The surface this nanobody covered on its target, a bacterial TfoX N-terminal domain-containing protein, was mostly helical, with some adjoining loop. It offered several leucines interspersed with polar and acidic side chains. All the structures and binding changes described here were predicted by computation, and none was observed in an experiment.

Target sequence: MSYDEQLAQRIRESLAELPDVAEKTMFKGLTFMVNDKMCISVRNDDIMCRLNPDLQEEVLSRNGTSEMIHNGRSMKGFIYVNKTVLKTKADLDYWINLSLEYNTVAKSAKKKK

Starting nanobody: AVQLQASGGGFVQPGGSLRLSCAASGFRFNIYAMGWFRQAPGKEREFVSAIGLAGVTTYYADSVKGRFTISRDNSKNTVYLQMNSLRAEDTATYYCAAGLLNPNPTGKYDYWGQGTQVTVSS

The two are predicted to dock like this:
Amino acid sequence: MSYDEQLAQRIRESLAELPDVAEKTMFKGLTFMVNDKMCISVRNDDIMCRLNPDLQEEVLSRNGTSEMIHNGRSMKGFIYVNKTVLKTKADLDYWINLSLEYNTVAKSAKKKK
Amino acid sequence: AVQLQASGGGFVQPGGSLRLSCAASGFRFNIYAMGWFRQAPGKEREFVSAIGLAGVTTYYADSVKGRFTISRDNSKNTVYLQMNSLRAEDTATYYCAAGLLNPNPTGKYDYWGQGTQVTVSS
């Protein structure tokens, strides 16, 4: 297992009422796909949220956050959140809420019509 | 029991302002997009404004852009509509509505409030 199963279960329960949710092993953890778009990934010590890139600076001011760096570049909108700041339902829901909203407008991988 | 309780309507002169509130209970507010709709007597209900579940994405009908501002406070389970520069044609019953993840300003909404009357008259 390469992810925190209890944290994954908390996220799974928060998404249970939603249509079109799938779980895939990727990003060295468990990724929740909503409407065929990456939404939240769970690892052993953190989650990765796909958020509106315009929120980057604002969310990085919060404790327990870090940016995703790929090939020396910040991948805006991809935020790691340490599980130590996700202890309450409200703390976790804040990040789930931001991730779900962006998911409604985010572009998916190219798909046949 | 789901409830959407709209308030803040009233009588106001043209050019005036009102702030509508819609308090929600009985459902998981923070996974619902919220919308405001209005209906005048003898007219079809029309879209006014919508806000995404986290309060980041907003939509406005062309007729209210620049005059109305939608906002939400998920800690209070409440959505707001600040209405400025009101005109006689804004006279209507204003309804709040909630749609599960609904980003579409003209999509289906699952829950509807009873509405609050806004009357703009000299």

Residues are numbered sequentially along each chain, without an antibody numbering scheme. In the starting model, the binder's CDR2 gathered around target Glu101, hydrogen bonding to it through the backbone from Leu53 to Thr57. In CDR1, Arg28 formed a salt bridge with target Glu17, and Ile31 lay against target Leu18. In CDR3, Leu100 met target Pro19, Leu101 met target Leu18 and Leu100, and Pro103 rested on target Thr104. Each variant was made from, and compared with, the current lead, initially this design.

The V56S variant was judged strongly detrimental to predicted binding. Binder Val56 had rested against target Leu55 and Glu101, and with serine there the nanobody could not be placed reliably. Serine is smaller and polar, so lost hydrophobic contact was a plausible cause.

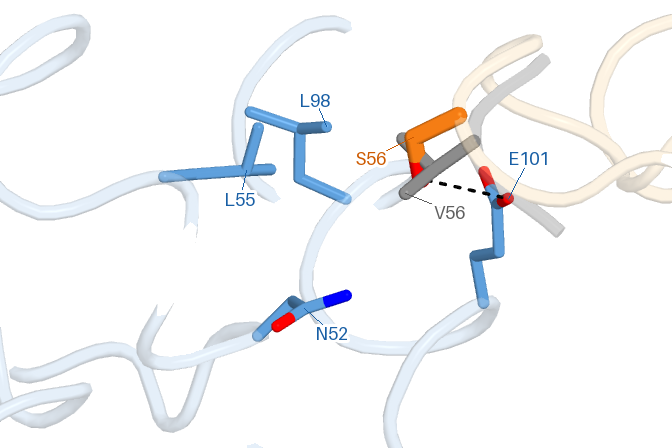
V56S, with the old side chain in gray, the new one in orange, and target residues including Leu55 and Glu101 in blue. Each close-up shows one of several predicted models, with close polar atoms joined by dashes; the description keeps to bonds found in a majority of the models.

The modelled outcome of L53P was a greatly destabilized complex. Binder Leu53 had contacted target Asn97, Leu100 and Glu101, whereas the proline variant had no convincing binding mode. Proline lacks an amide hydrogen and restricts the backbone, which probably disrupted the loop's hydrogen bonding to that glutamate.

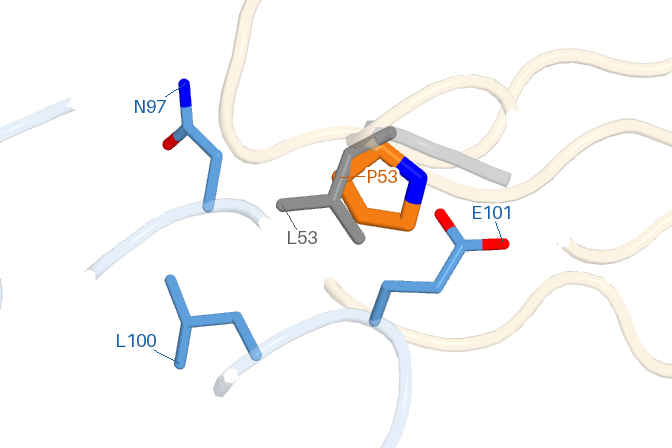
L53P beside target Asn97, Leu100 and Glu101.

Carrying R28Q and L101Q, the binder was predicted to bind less well than the current lead. Gln28 only grazed target Ser14 and Glu17, giving up arginine's hydrogen bond and salt bridge. Binder Gln101 kept target Leu18 but exchanged target Leu100 for Thr104. Either change could have been responsible, and a new hydrogen bond from binder Asn30 to target Asn97 evidently did not compensate.

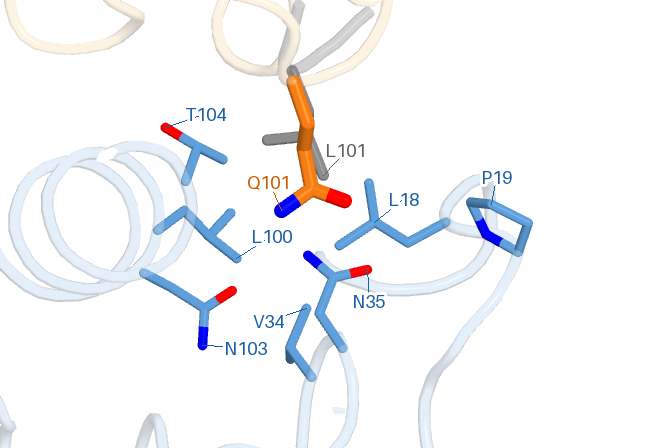
L101Q among target residues including Leu18, Leu100 and Thr104.

For R28H with G52H, the computed verdict was severely detrimental. No dependable pose emerged, so the new contacts were unknown. Histidine might have been too short and too weakly charged to replace binder Arg28 opposite target Glu17, or too bulky for binder Gly52, which had just brushed target Glu101.

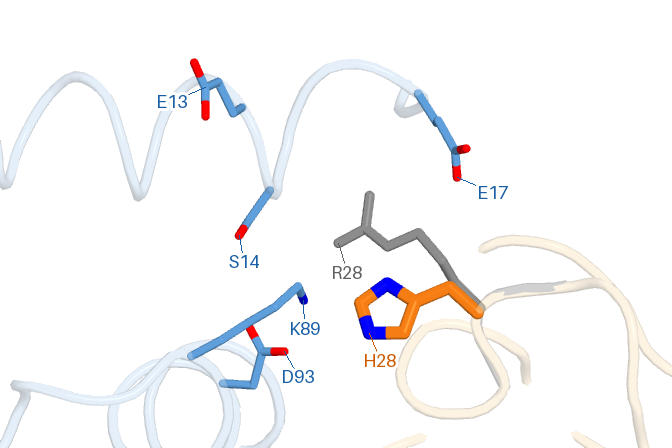
R28H laid onto the earlier design's pose, near target Glu13, Ser14 and Glu17.

Together, G52I and L101Y destabilized the modelled complex. Binder Tyr101 left target Leu100 but kept Leu18, reached Val34, Asn35 and Thr104, and hydrogen bonded to Asn103. Binder Ile52 now pressed on target Glu101, while its neighbour Leu53 lost both its packing and its backbone bond there. Disturbing CDR2 may have outweighed the added contacts, including some gained in CDR1.

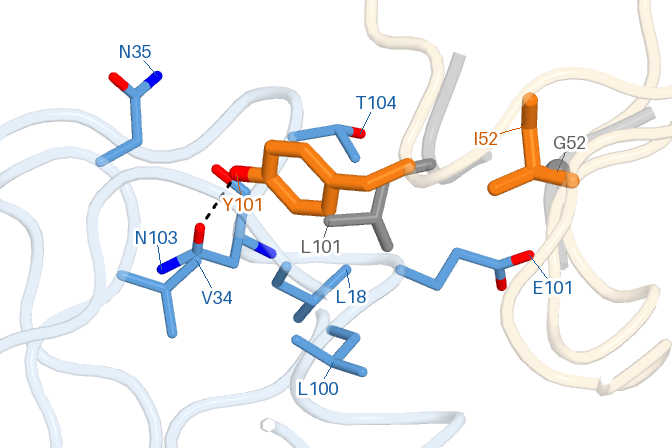
L101Y and G52I with target residues including Leu18, Glu101 and Asn103.

With A54N and G55K, the binder's expected binding was badly impaired. Its Ala54 had nestled among target Asn97, Leu98 and Glu101, and both replaced residues had made backbone bonds to that glutamate. The variant could not be positioned with confidence, perhaps because this turn had little room for larger side chains.

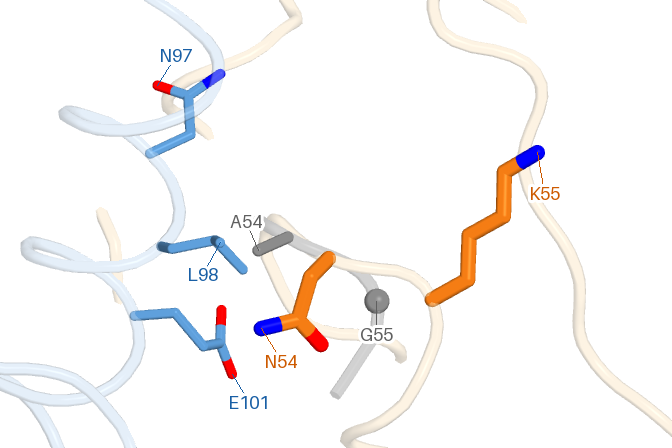
A54N and G55K next to target Asn97, Leu98 and Glu101.

The variant combining V56K and T57N was also predicted to be highly detrimental, and its placement was uncertain. Lysine put a charge where binder Val56 had met target Leu55, and asparagine removed the threonine hydroxyl that had bonded to target Glu101. Their effects could not be separated.

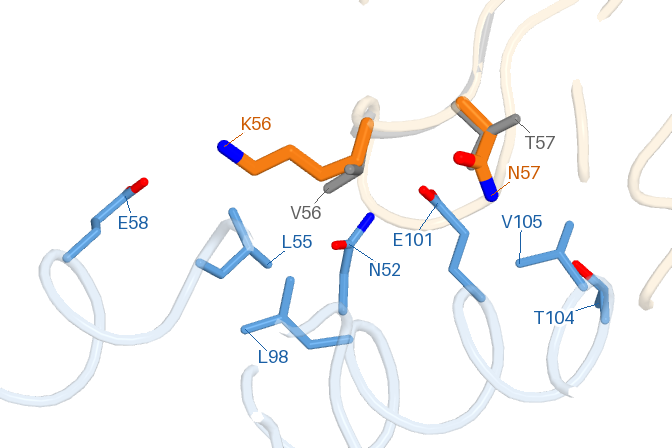
V56K and T57N laid onto the earlier design's pose, near target Leu55, Glu58 and Glu101.

G55H alone sharply destabilized the computed complex. Binder Gly55 had bonded to target Glu101 through its backbone, and histidine left no trustworthy pose. Glycine can adopt backbone angles that strain other residues, so the turn may have depended on it for its shape.

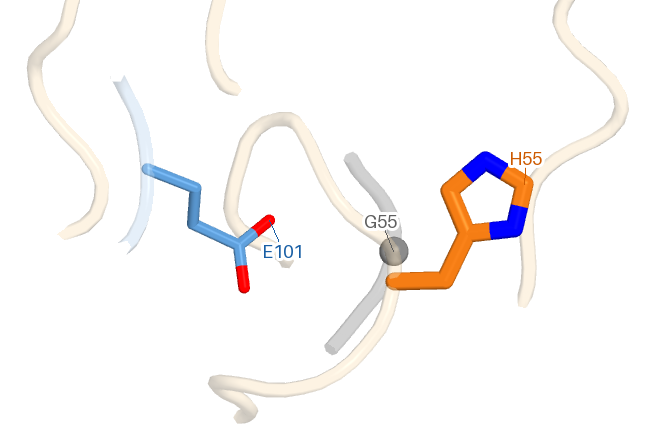
G55H laid onto the earlier design's pose, beside target Glu101.

Carrying V56S together with K108E, the binder fell behind the current lead in predicted binding. Ser56 still touched target Leu55 and added a side-chain hydrogen bond to target Glu101, but binder Thr57 lost both of its bonds to that residue. The setback was milder than with V56S alone, suggesting some help from K108E. The contacts did not explain this, since binder position 108 made no lasting contact as either residue.

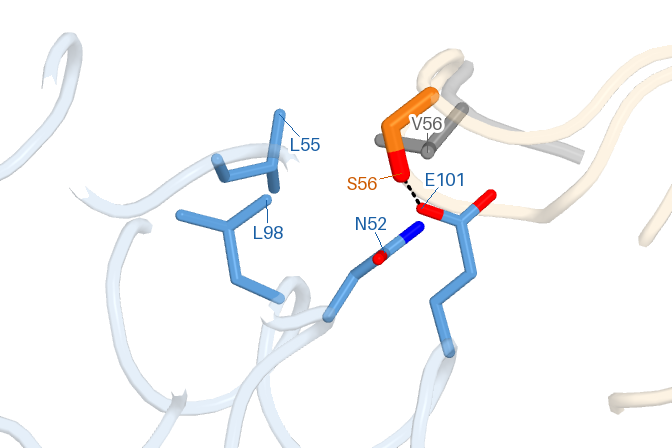
V56S with target Asn52, Leu55, Leu98 and Glu101.

For L53V with N102D, the computed verdict was beneficial. Binder Val53 preserved leucine's contacts with target Asn97, Leu100 and Glu101, including the backbone bond, and Thr57 gained packing against that glutamate. Binder Asp102 lightly touched target Thr104, where asparagine had made no steady contact. The shorter valine may have let CDR2 settle better, although neither mutation was tested alone. Both were carried forward.

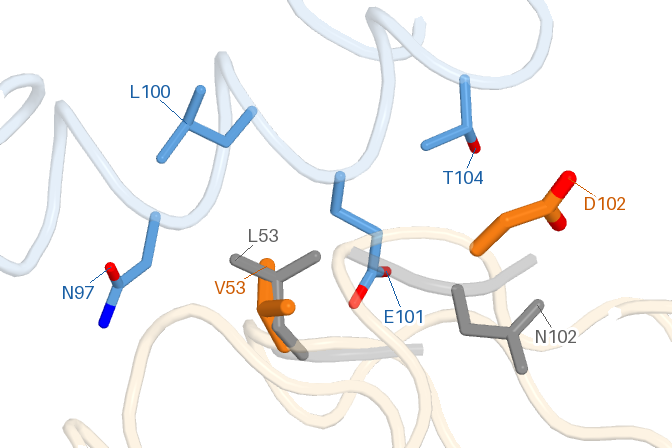
L53V and N102D with target Asn97, Leu100, Glu101 and Thr104.

The predicted outcome of T57E with P103R was a less stable complex. Binder Glu57 kept the backbone bond and gained a hydrogen bond to target Asn52, but placed a negative charge beside target Glu101, where threonine had offered a hydroxyl. Repulsion seemed the likeliest explanation. Binder Arg103 only skimmed target Thr104 and Val105, though losing proline might also have loosened CDR3.

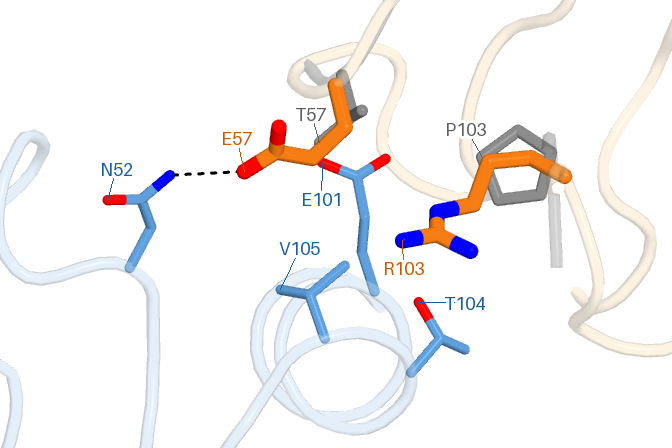
T57E and P103R with target Asn52, Glu101, Thr104 and Val105.

Bearing G55R and V56H, the binder was expected to bind far more weakly than the current lead. The glycine and valine had both bonded to target Glu101, with valine also covering target Leu55, and their replacements gave no credible pose. This agreed with the earlier losses at each position.

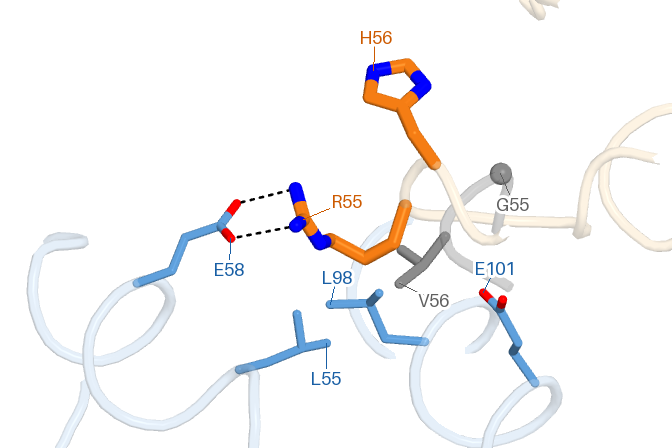
V56H and G55R near target Leu55, Glu58, Leu98 and Glu101.

The variant with T57L and K108E was judged beneficial to modelled binding. Binder Leu57 gave up threonine's side-chain hydrogen bond to target Glu101 but retained the backbone bond and packing, so the hydroxyl appeared dispensable. Binder Glu108 again made no persistent contact. The contacts did not account for the gain, which could have come from either mutation, and both joined the current lead.

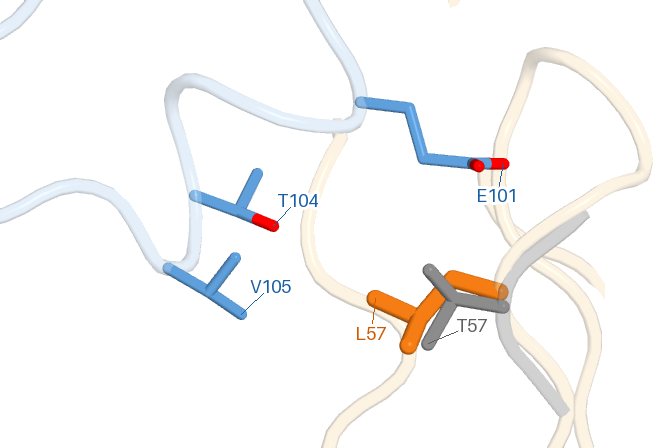
T57L beside target Glu101, Thr104 and Val105.

Combining G52Y and L57I greatly destabilized the predicted complex. Both binder positions had bordered target Glu101, and the variant found no well-defined pose. Tyrosine may have crowded the loop, as suspected for other replacements of Gly52, though isoleucine's branching near the backbone could also have interfered.

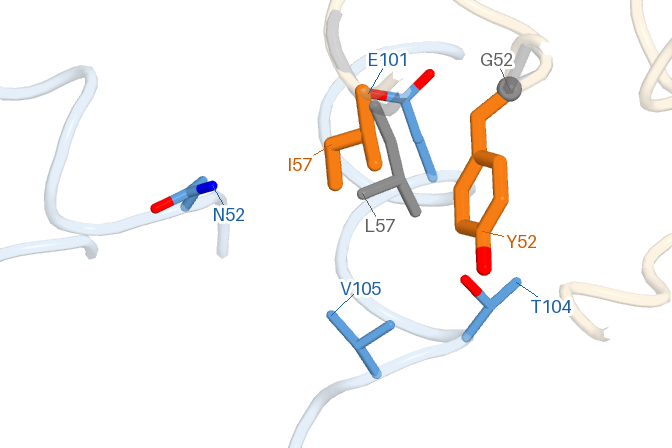
L57I and G52Y laid onto the earlier design's pose, near target Asn52, Glu101 and Val105.

Carrying V53N, the binder was essentially unchanged in predicted binding. Asn53 exchanged valine's packing against target Asn97 and Leu100 for hydrogen bonds to the backbone of target Asn97 and Glu101. Binder Asn30 and Leu57 also picked up contacts with target Asn97 and Val105, respectively. Gains and losses apparently balanced, and the current lead kept valine.

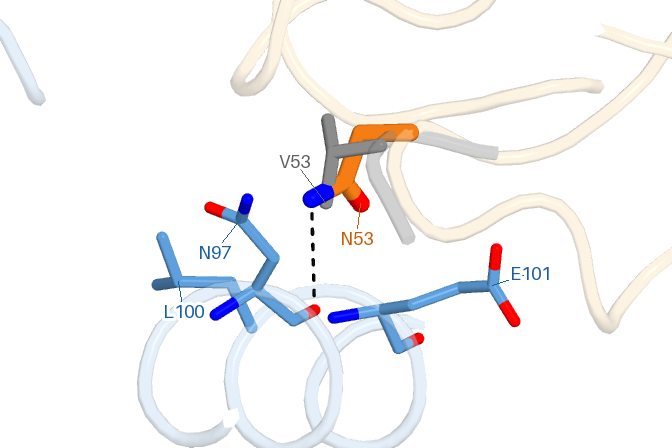
V53N against target Asn97, Leu100 and Glu101.

The computed verdict on V53R was strongly detrimental. Where binder Val53 had fitted against target Asn97, Leu100 and Glu101, arginine yielded no reliable arrangement. Since leucine, valine and asparagine had all been accommodated, length or charge was a likelier problem than polarity itself.

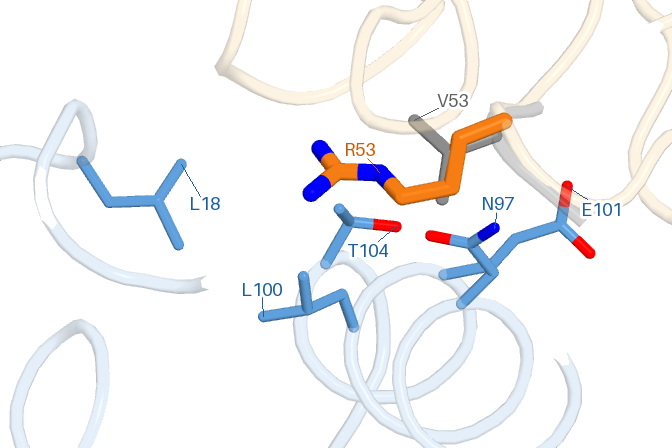
V53R among target residues including Asn97, Leu100 and Glu101.

The modelled outcome of I31H was a more stable complex. Binder His31 kept isoleucine's contact with target Leu18, added Leu15, and hydrogen bonded to the backbone of Ser14. Nearby, binder Arg28 gained bonds to the backbone of target Glu13 and Ala16, and binder Asn30 bonded to target Asn97. A ring able both to pack and to hydrogen bond seemed well suited to this helix end, and the mutation was kept.

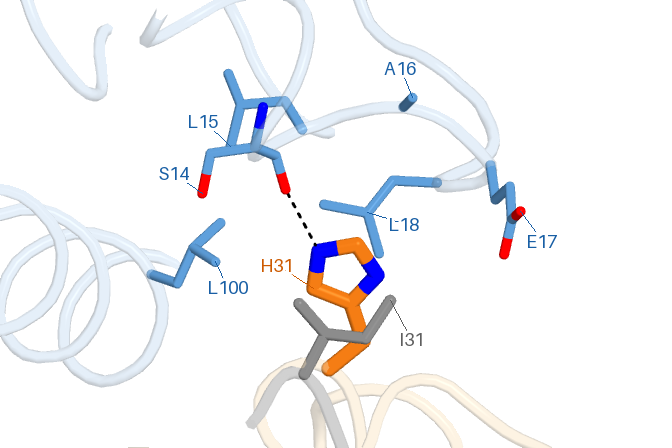
I31H with target residues including Ser14, Leu15 and Leu18.

The best design overall carried I31H, L53V, T57L, N102D and K108E. Its interface was modelled with confidence, and its predicted binding was far better than that of the starting nanobody.

Final sequence: AVQLQASGGGFVQPGGSLRLSCAASGFRFNHYAMGWFRQAPGKEREFVSAIGVAGVLTYYADSVKGRFTISRDNSKNTVYLQMNSLRAEDTATYYCAAGLLDPNPTGEYDYWGQGTQVTVSS

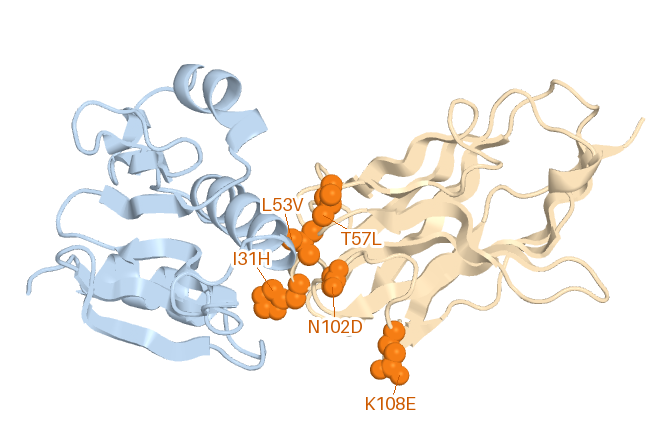
The whole final complex, with the target in pale blue, the binder in pale orange and the side chains that differ from the start as orange spheres.

Above all, the predictions favored a compact CDR2 presenting its backbone to target Glu101, which the final design did through Ala54, Val56 and Leu57. The preferred loop had glycine at 55, valine at 56 against target Leu55, and a modest side chain at 53, where valine and asparagine did about equally well. It also kept Gly52 and Ala54 and accepted leucine at 57, although those positions were changed only in paired mutations.

In CDR1, the models favored histidine at 31 to combine packing with hydrogen bonding, alongside Arg28 reaching the target backbone around Ser14. In CDR3, binder Leu100 and Leu101 supplied nonpolar cover for target Leu18, Pro19 and Leu100. Binder Asp102 and Glu108 accompanied improvements without a clear role at the interface.

The predictions argued against proline or arginine at binder position 53, bulk at 55 and serine at 56, and less directly against larger residues at 52 or 54 and a negative charge at 57. Extra contacts elsewhere were not favored when they came with a poorer hold on target Glu101.